# Substitutions in a minibinder against a duckweed cystatin-domain protein

The target was a cystatin domain-containing protein from the duckweed Spirodela intermedia, and the sequence used may represent only one of its domains.

Target sequence: MTNINHRPLLFFLFLFGSVGSQSTIPGRFYPIEVVNDPHIQEIGEFAVSENNKQSGVQLVFIRVISGEKQVVAGINFRLVVEAKEGEAVHQYETLVYEQVWTGYRQLTSFTFKA

Starting design, an 80-residue minibinder: QNKNYTVEIETTEFILGGKPTINFDVYITDENGKETYHQFSAQYDNGLYYLQTEDGYEILKTKEEVFDKVDELIEEIKAQ

Computed backbone of the complex, before any changes:
Amino acid sequence: MTNINHRPLLFFLFLFGSVGSQSTIPGRFYPIEVVNDPHIQEIGEFAVSENNKQSGVQLVFIRVISGEKQVVAGINFRLVVEAKEGEAVHQYETLVYEQVWTGYRQLTSFTFKA
Amino acid sequence: QNKNYTVEIETTEFILGGKPTINFDVYITDENGKETYHQFSAQYDNGLYYLQTEDGYEILKTKEEVFDKVDELIEEIKAQ
């Protein structure tokens, strides 16, 4: 016998005119099971490419080595990527939001990790 | 033949980018007490709901259809 129990946890988040006091979006980040999935690697490559465009640096994407995702009307990807700056290989943490039905994809953060 | 599963669904409704959004946090506990976690999210836009699923998305007309679809997807997960 299978039991499904829907328990609505309703709260309203209105984010008009305020940036620094935004409420957290429901749901947690949880581990990506197959990091080598071609789509996950594509998101990582997008993050490096977009960061290059925005910052003017010239990083070369190597791979995504780990990540988490959060489903919220689309997917927030929180990835650790390896990329080369010249000959030096570094790790970066990046956040990318993707909404597939609109084709929307946005780099929301990109920071040096190691 | 069929295992007994416990399913807990936490449903959260909010506005994201000016659009009504429904998140589903799904906890499935098998008969051995092992818990797995799954997420779904639907956003209402221009008369339709776009439900993010593991393999892509579904387009639905009503909130009731969104909830029914989530229940269907959960049954498919349990049947694996």

The site comprised the target's N-terminal segment, a loop containing Pro26, Arg28 and Tyr30, the largely nonpolar stretch from Val71 to Ile75, and a patch around Trp101. The binder faced it mainly with its β-strands. All structures and outcomes were computed, and the binding they predict was never tested experimentally.

Each trial was compared with the parent sequence, meaning the best design at that point. Every substitution was made in the binder.

## Trial 1: p.Asn4Lys

Against the parent sequence, p.Asn4Lys was predicted to bind equivalently. Neither asparagine nor lysine made lasting contact with the target from this loop, so the added positive charge apparently had no partner. The substitution was not kept.

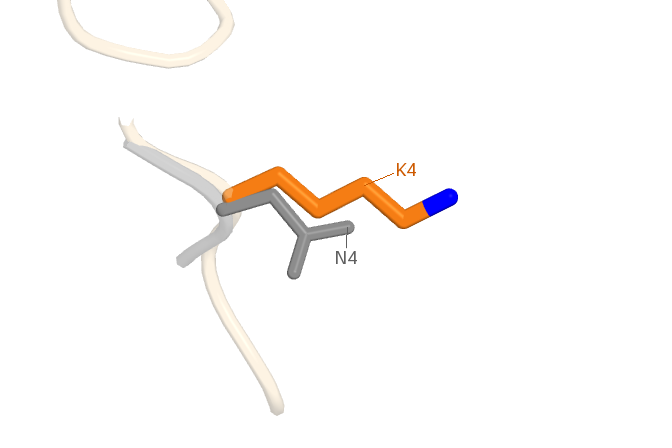
Binder p.Asn4Lys, with no target residue close enough to draw; in the close-ups, old side chains are gray, new ones orange and target residues blue. Only one of the repeated predictions is pictured each time, with dashes for its possible hydrogen bonds; the discussion ignores those that don't recur across predictions.

## Trial 2: p.Glu13Leu, p.Phe14Ile and p.Lys78Ile

Adding p.Glu13Leu, p.Phe14Ile and p.Lys78Ile was expected to make binding much weaker. On the binder's first strand, Phe14 had rested against target Pro26 and Val72, and Glu13 had grazed target Phe12; neither replacement held a contact. Helix position 78 stayed clear of the target. The binder shifted, and its Asn23 lost a hydrogen bond to the backbone of target Val71. Lost aromatic packing was a plausible cause, although no substitution was isolated, and all were discarded.

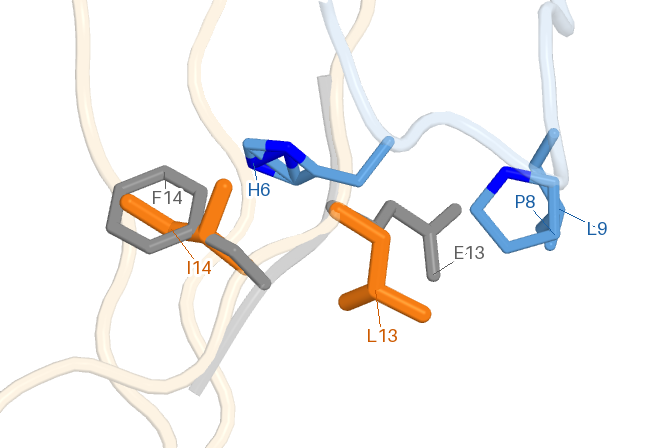
Binder p.Phe14Ile and p.Glu13Leu with target His6, Pro8 and Leu9, the old binder laid onto the new pose.

## Trial 3: p.Glu58Tyr

With p.Glu58Tyr, the complex was predicted to form about as readily as before. Neither residue engaged the target from this fifth-strand position. The bond between binder Asn23 and target Val71 disappeared again, which suggested that its loss alone was tolerable. The parent sequence remained in place.

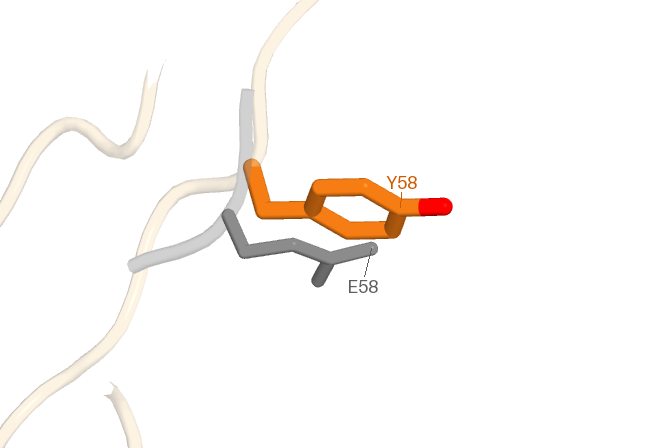
Binder p.Glu58Tyr, with no target residue near enough to be shown.

## Trial 4: p.Glu13Gln

In predicted binding, the p.Glu13Gln variant was impaired, and it was set aside. Replacing the acid with a neutral amide removed a marginal contact with target Phe12. The pose moved, and binder Asn23 again lost its bond to target Val71, but these small contact changes did not clearly explain the decline.

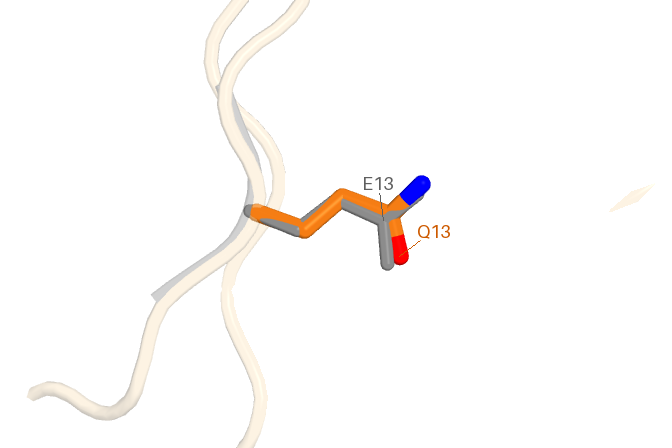
Binder p.Glu13Gln, the old binder laid onto the new pose, with no target residue within drawing range.

## Trial 5: p.Leu16Phe

When p.Leu16Phe was introduced, modelled binding improved. Leucine at this first-strand position had packed only against target Val72. In an adjusted pose, phenylalanine kept that contact and also reached target Ala73 and Tyr97. The broader ring probably covered more of this hydrophobic patch, shielding it from water. The variant became the parent sequence.

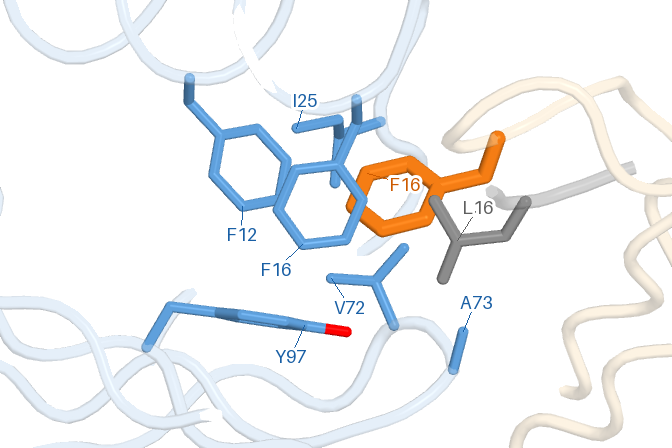
Binder p.Leu16Phe among target Phe12, Phe16, Ile25, Val72, Ala73 and Tyr97.

## Trial 6: p.Phe14Tyr, p.Asn23Gly and p.Phe40Gln

The predicted effect of p.Phe14Tyr, p.Asn23Gly and p.Phe40Gln on binding was strongly negative. Binder Tyr14 kept target Pro26 but exchanged Val72 for Ile25. On the second strand, glycine lost the asparagine's packing on target Pro26 and its bond to the Val71 backbone, while position 40 remained marginal. As the pose changed, binder Ser41 left target Val71 and binder Gln52 reached target Trp101. A looser hold on Val71 and Val72 may have been responsible, but the substitutions could not be judged separately. None was retained.

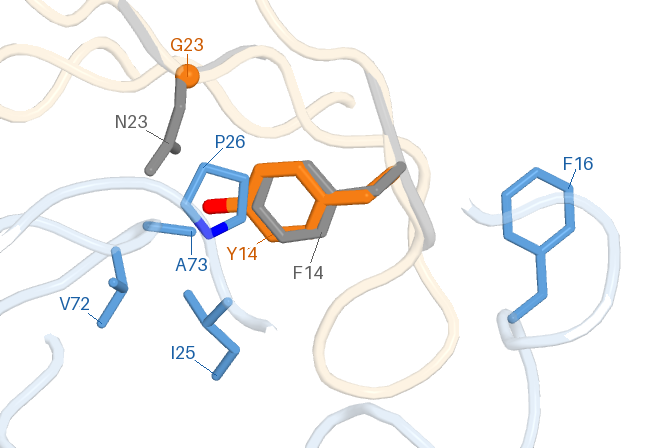
Binder p.Phe14Tyr and p.Asn23Gly with target Phe16, Ile25, Pro26, Val72 and Ala73, the old binder laid onto the new pose.

## Trial 7: p.Thr21Ser, p.Gln43Tyr and p.Gln52Trp

Relative to the parent sequence, p.Thr21Ser, p.Gln43Tyr and p.Gln52Trp together gave far weaker predicted binding and were dropped. Binder Thr21 had brushed target Ala73, binder Gln43 had packed on Ala73 and hydrogen-bonded to target Gln99, and binder Gln52 had lain against target Val71, Gly74 and Ile75. The variant could not be placed reliably, so its contacts were unknown. The large rings may have crowded a surface that had suited slender glutamines.

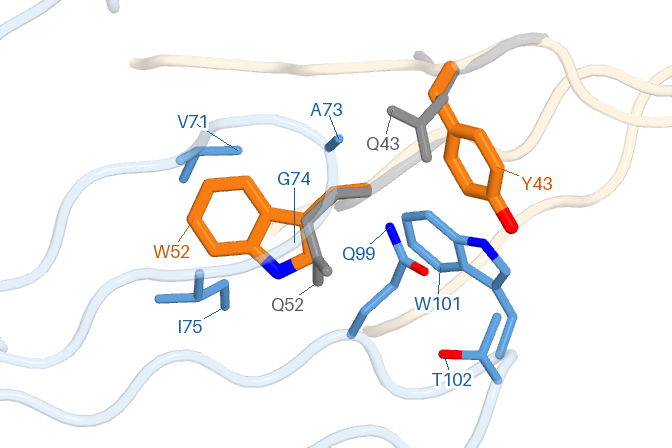
Binder p.Gln52Trp and p.Gln43Tyr, laid onto the earlier design's pose, with target Val71, Ala73, Gly74, Ile75, Gln99, Trp101 and Thr102.

## Trial 8: p.Tyr37Trp

Adding p.Tyr37Trp was expected to weaken binding. Both rings packed against target Arg28 and Tyr30 from the third strand, but the binder moved and its Gln39 lost a bond to the Arg28 backbone. New contacts with the target's N-terminal segment, including a salt bridge from binder Glu10 to target Arg7, did not compensate. The larger indole may have fitted less comfortably, though the contacts left the cause unclear. Tyrosine was retained.

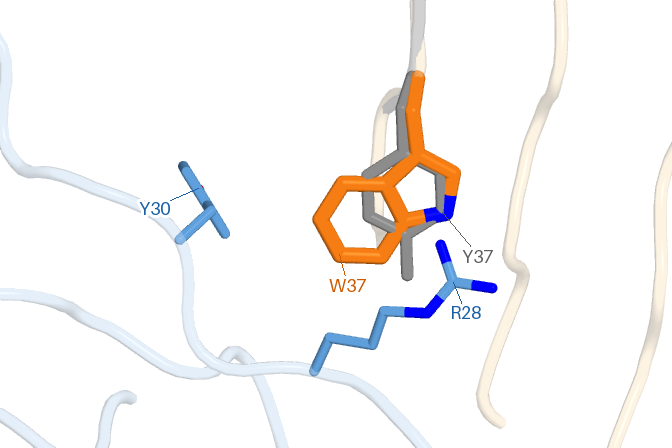
Binder p.Tyr37Trp beside target Arg28 and Tyr30, the old binder laid onto the new pose.

## Trial 9: p.Phe14Arg

With p.Phe14Arg, the complex was predicted to form far less readily, and the variant was discarded. Phenylalanine had packed between target Pro26 and Val72, whereas arginine only skimmed target Ile25 and Pro26. In the altered pose, binder Asn23 lost its bond to target Val71, and binder Gln52 met target Trp101. A flexible, charged side chain probably suited this nonpolar surface poorly. Isoleucine and tyrosine had also lost Val72, albeit in combined variants.

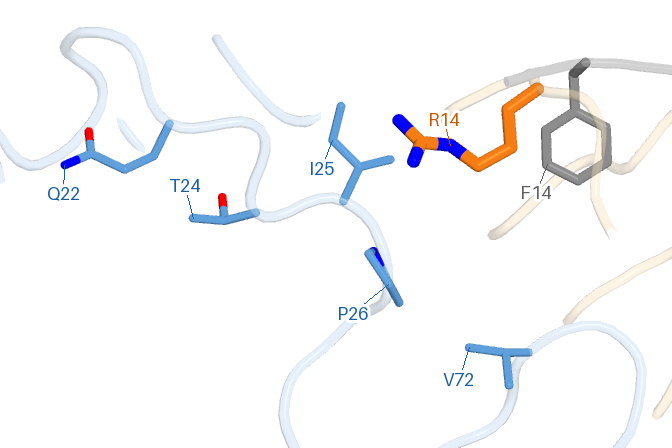
Binder p.Phe14Arg near target Gln22, Thr24, Ile25, Pro26 and Val72.

## Trial 10: p.Gln52Ile

Modelled binding was impaired in the p.Gln52Ile variant. From the fourth strand, isoleucine still touched target Val71 and Gly74 but traded Ile75 for Trp101, and the shifted pose brought binder Thr21 against target Ala73. Greater hydrophobicity was thus insufficient; the longer, unbranched glutamine may have followed the surface better, and it was kept.

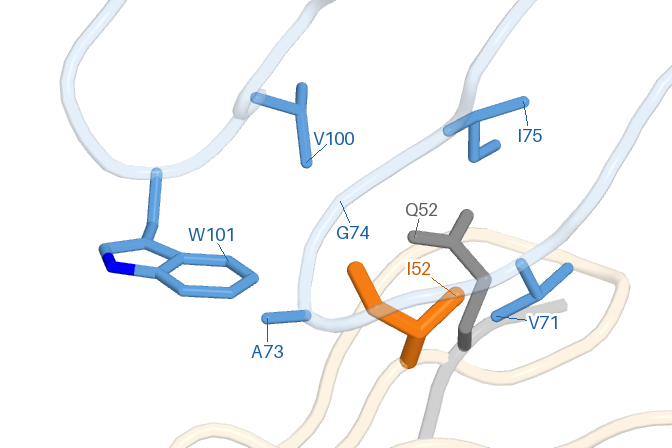
Binder p.Gln52Ile with target Val71, Ala73, Gly74, Ile75, Val100 and Trp101.

## Trial 11: p.Gln39Ala

Introducing p.Gln39Ala improved predicted binding. Glutamine on the third strand had hydrogen-bonded to the backbones of target Arg28 and Val71 and packed against Tyr30 and Val71. Alanine preserved only the Val71 packing, and the pose shifted. The lost contacts could not explain the gain. Possibly the methyl group let the sheet settle better, or spared the cost of burying a polar amide. This variant became the parent sequence.

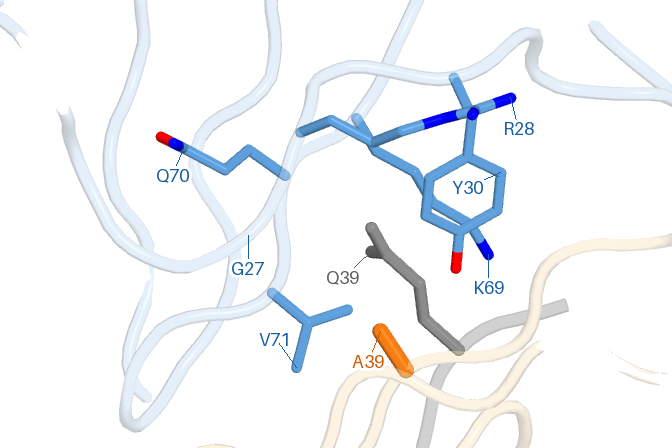
Binder p.Gln39Ala facing target Gly27, Arg28, Tyr30, Lys69, Gln70 and Val71.

## Trial 12: p.Thr21Phe

The computed effect of p.Thr21Phe on binding was strongly negative. Threonine on the second strand had only grazed target Ala73, while phenylalanine packed against Ala73 and Trp101. However, the binder was displaced: its Phe14 left target Pro26 and Val72 for Ala73, and its Phe16 also left Val72. Despite further new contacts with target Arg28 and the Val72 backbone, the ring seemed to have disrupted more valuable packing. It was not kept.

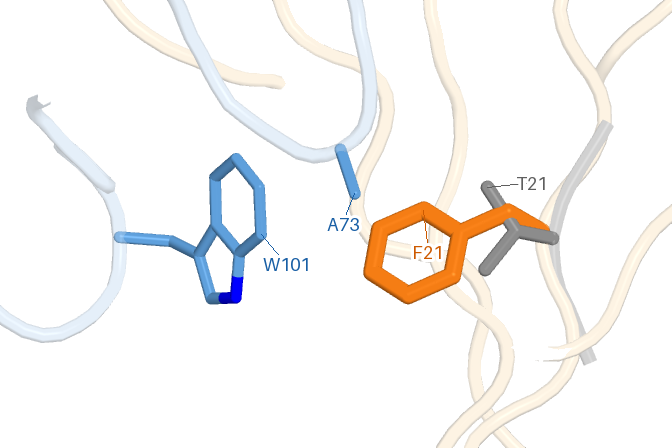
Binder p.Thr21Phe with target Ala73 and Trp101, the old binder laid onto the new pose.

## Trial 13: p.Thr12Ser, p.Asn23Gln and p.Asp25Glu

Compared with the parent sequence, p.Thr12Ser, p.Asn23Gln and p.Asp25Glu were together predicted to bind more weakly. Binder Ser12, lacking threonine's methyl group, lost target Pro26 and only brushed target Leu10. Binder Gln23 kept the asparagine's contacts and added a bond to the Pro26 backbone, and binder Glu25 packed on target Gly27, which aspartate had merely grazed. Binder Ser41 lost target Val71. Lost packing may have outweighed the gains, but no single substitution could be blamed, and the set was dropped.

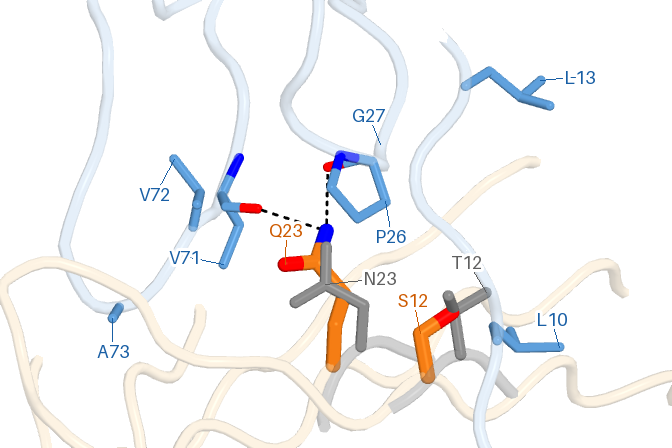
Binder p.Asn23Gln and p.Thr12Ser with target Leu10, Leu13, Pro26, Gly27, Val71, Val72 and Ala73.

## Trial 14: p.Glu13Tyr

Adding p.Glu13Tyr was expected to make no appreciable difference to binding. Glutamate had no persistent target contact in this parent sequence, and tyrosine found none, presumably leaving its ring little to contribute. Elsewhere, binder Tyr27 met target Arg28 without evident benefit. The substitution was not adopted.

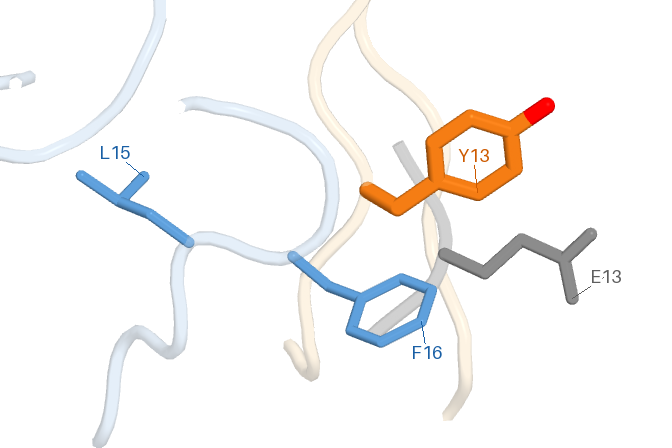
Binder p.Glu13Tyr near target Leu15 and Phe16.

## Trial 15: p.Tyr50Asp

After p.Tyr50Asp, the complex was predicted to form much less readily. Tyrosine on the fourth strand had packed against target Trp101, whereas the variant yielded no trustworthy binding arrangement. A short carboxylate offers little surface to an indole and is costly to remove from water, so this aromatic pairing was probably an anchor. Tyrosine stayed.

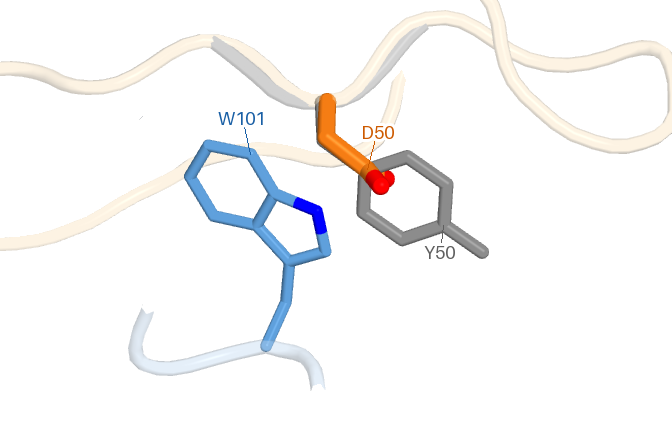
Binder p.Tyr50Asp, laid onto the earlier design's pose, beside target Trp101.

## Trial 16: p.Thr21Glu

The p.Thr21Glu variant was severely impaired in predicted binding and was discarded. Where threonine had brushed target Ala73, glutamate packed on Val72 and Ala73 and bonded to the Ala73 backbone. Binder Ser41 also gained Ala73, and contacts formed with target Thr2 and Leu9, but binder Phe16 lost Ala73 and binder Asn23 lost its bond to target Val71. Since phenylalanine had fared similarly, this position probably lacked room for larger side chains, whatever their polarity.

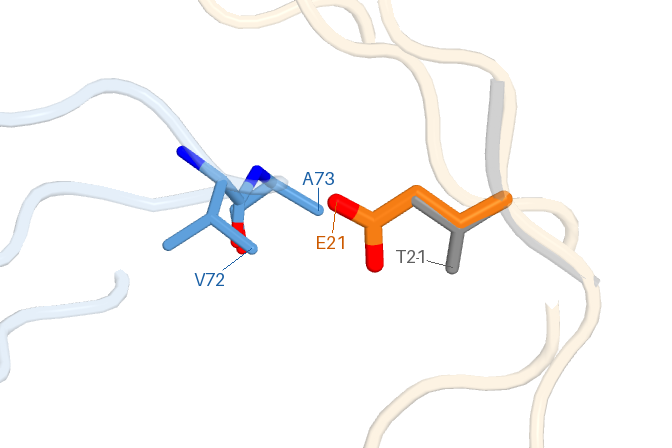
Binder p.Thr21Glu against target Val72 and Ala73, the old binder laid onto the new pose.

## Trial 17: p.Glu13Trp

When p.Glu13Trp was introduced, modelled binding stayed about the same. Unlike glutamate, tryptophan reached target Leu10 and Phe12, but apparently too lightly to matter. Both aromatic replacements at this position had thus been tolerated, leaving the earlier penalty for glutamine unexplained. The parent sequence was unchanged.

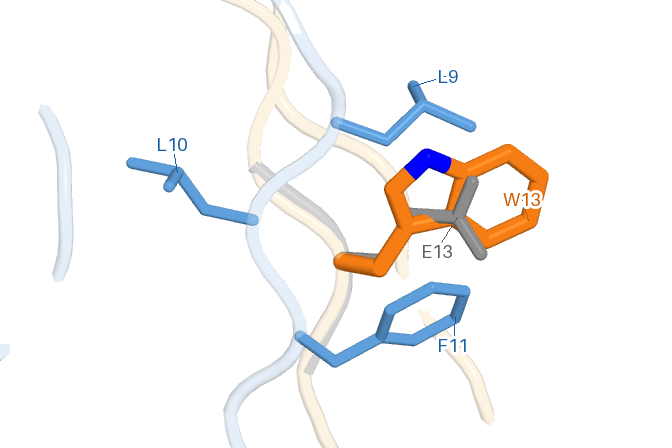
Binder p.Glu13Trp with target Leu9, Leu10 and Phe11, the old binder laid onto the new pose.

## Trial 18: p.Tyr5His, p.Gly17Met and p.Glu58Tyr

The predicted effect of p.Tyr5His, p.Gly17Met and p.Glu58Tyr on binding was positive, and all were carried forward. Neither binder Tyr5 nor Gly17 had engaged the target. His5, on the first strand, now formed a main-chain hydrogen bond with target Asn3, while Met17 extended from a loop onto target Tyr97 and Tyr104, as suits a flexible, sulfur-containing side chain among aromatic rings. Binder Phe16 additionally reached target Ile25. Position 58 again made no contact and had been neutral alone, so the gain probably came from position 5, position 17 or both.

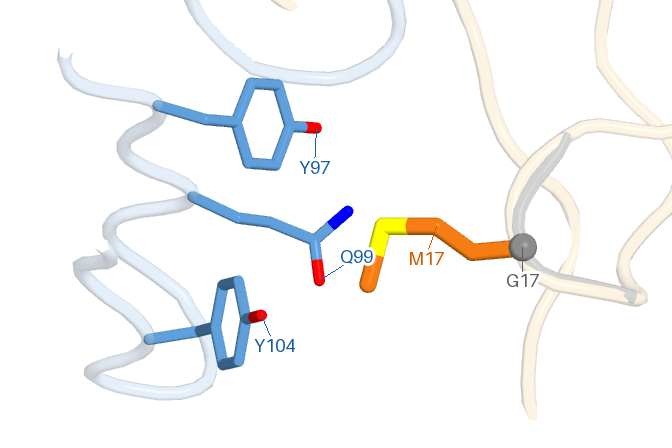
Binder p.Gly17Met with target Tyr97, Gln99 and Tyr104.

## The final design and what the target favors

The best design carried p.Tyr5His, p.Leu16Phe, p.Gly17Met, p.Gln39Ala and p.Glu58Tyr. Its interface was modelled with confidence, and its predicted binding was far better than that of the starting design.

Final sequence: QNKNHTVEIETTEFIFMGKPTINFDVYITDENGKETYHAFSAQYDNGLYYLQTEDGYYILKTKEEVFDKVDELIEEIKAQ

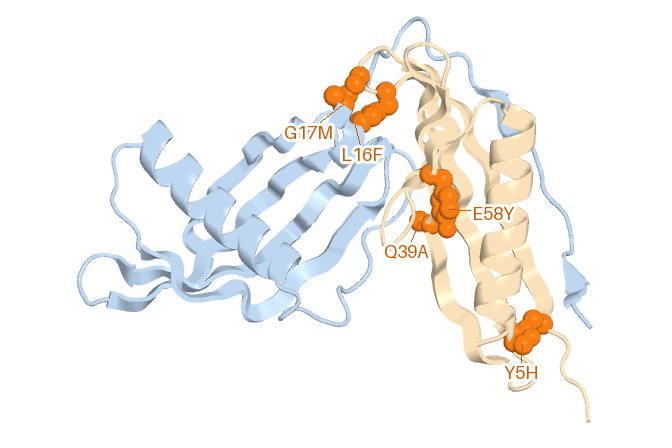
The final complex, with the target pale blue, the binder pale orange and side chains that differ from the start as orange spheres.

The predictions favored an interface carried by aromatic binder residues: Phe14 against target Pro26 and Val72, Phe16 across target Ile25, Val72, Ala73 and Tyr97, and Tyr50 against target Trp101. Tyrosine was preferred to tryptophan at binder position 37, beside target Arg28 and Tyr30. Methionine at binder position 17 appeared to suit target Tyr97 and Tyr104, although it was never tested alone. Main-chain hydrogen bonds paired the binder's first strand with the target's N-terminal segment.

Around target Val71 to Ile75, the predictions favored small or slender binder side chains, with alanine at position 39, threonine at 21 and glutamine at 52. They argued against placing charge at binder position 14 or 50, enlarging position 21, and accepting new contacts at the expense of the aromatic packing on target Pro26, Val72 and Ala73.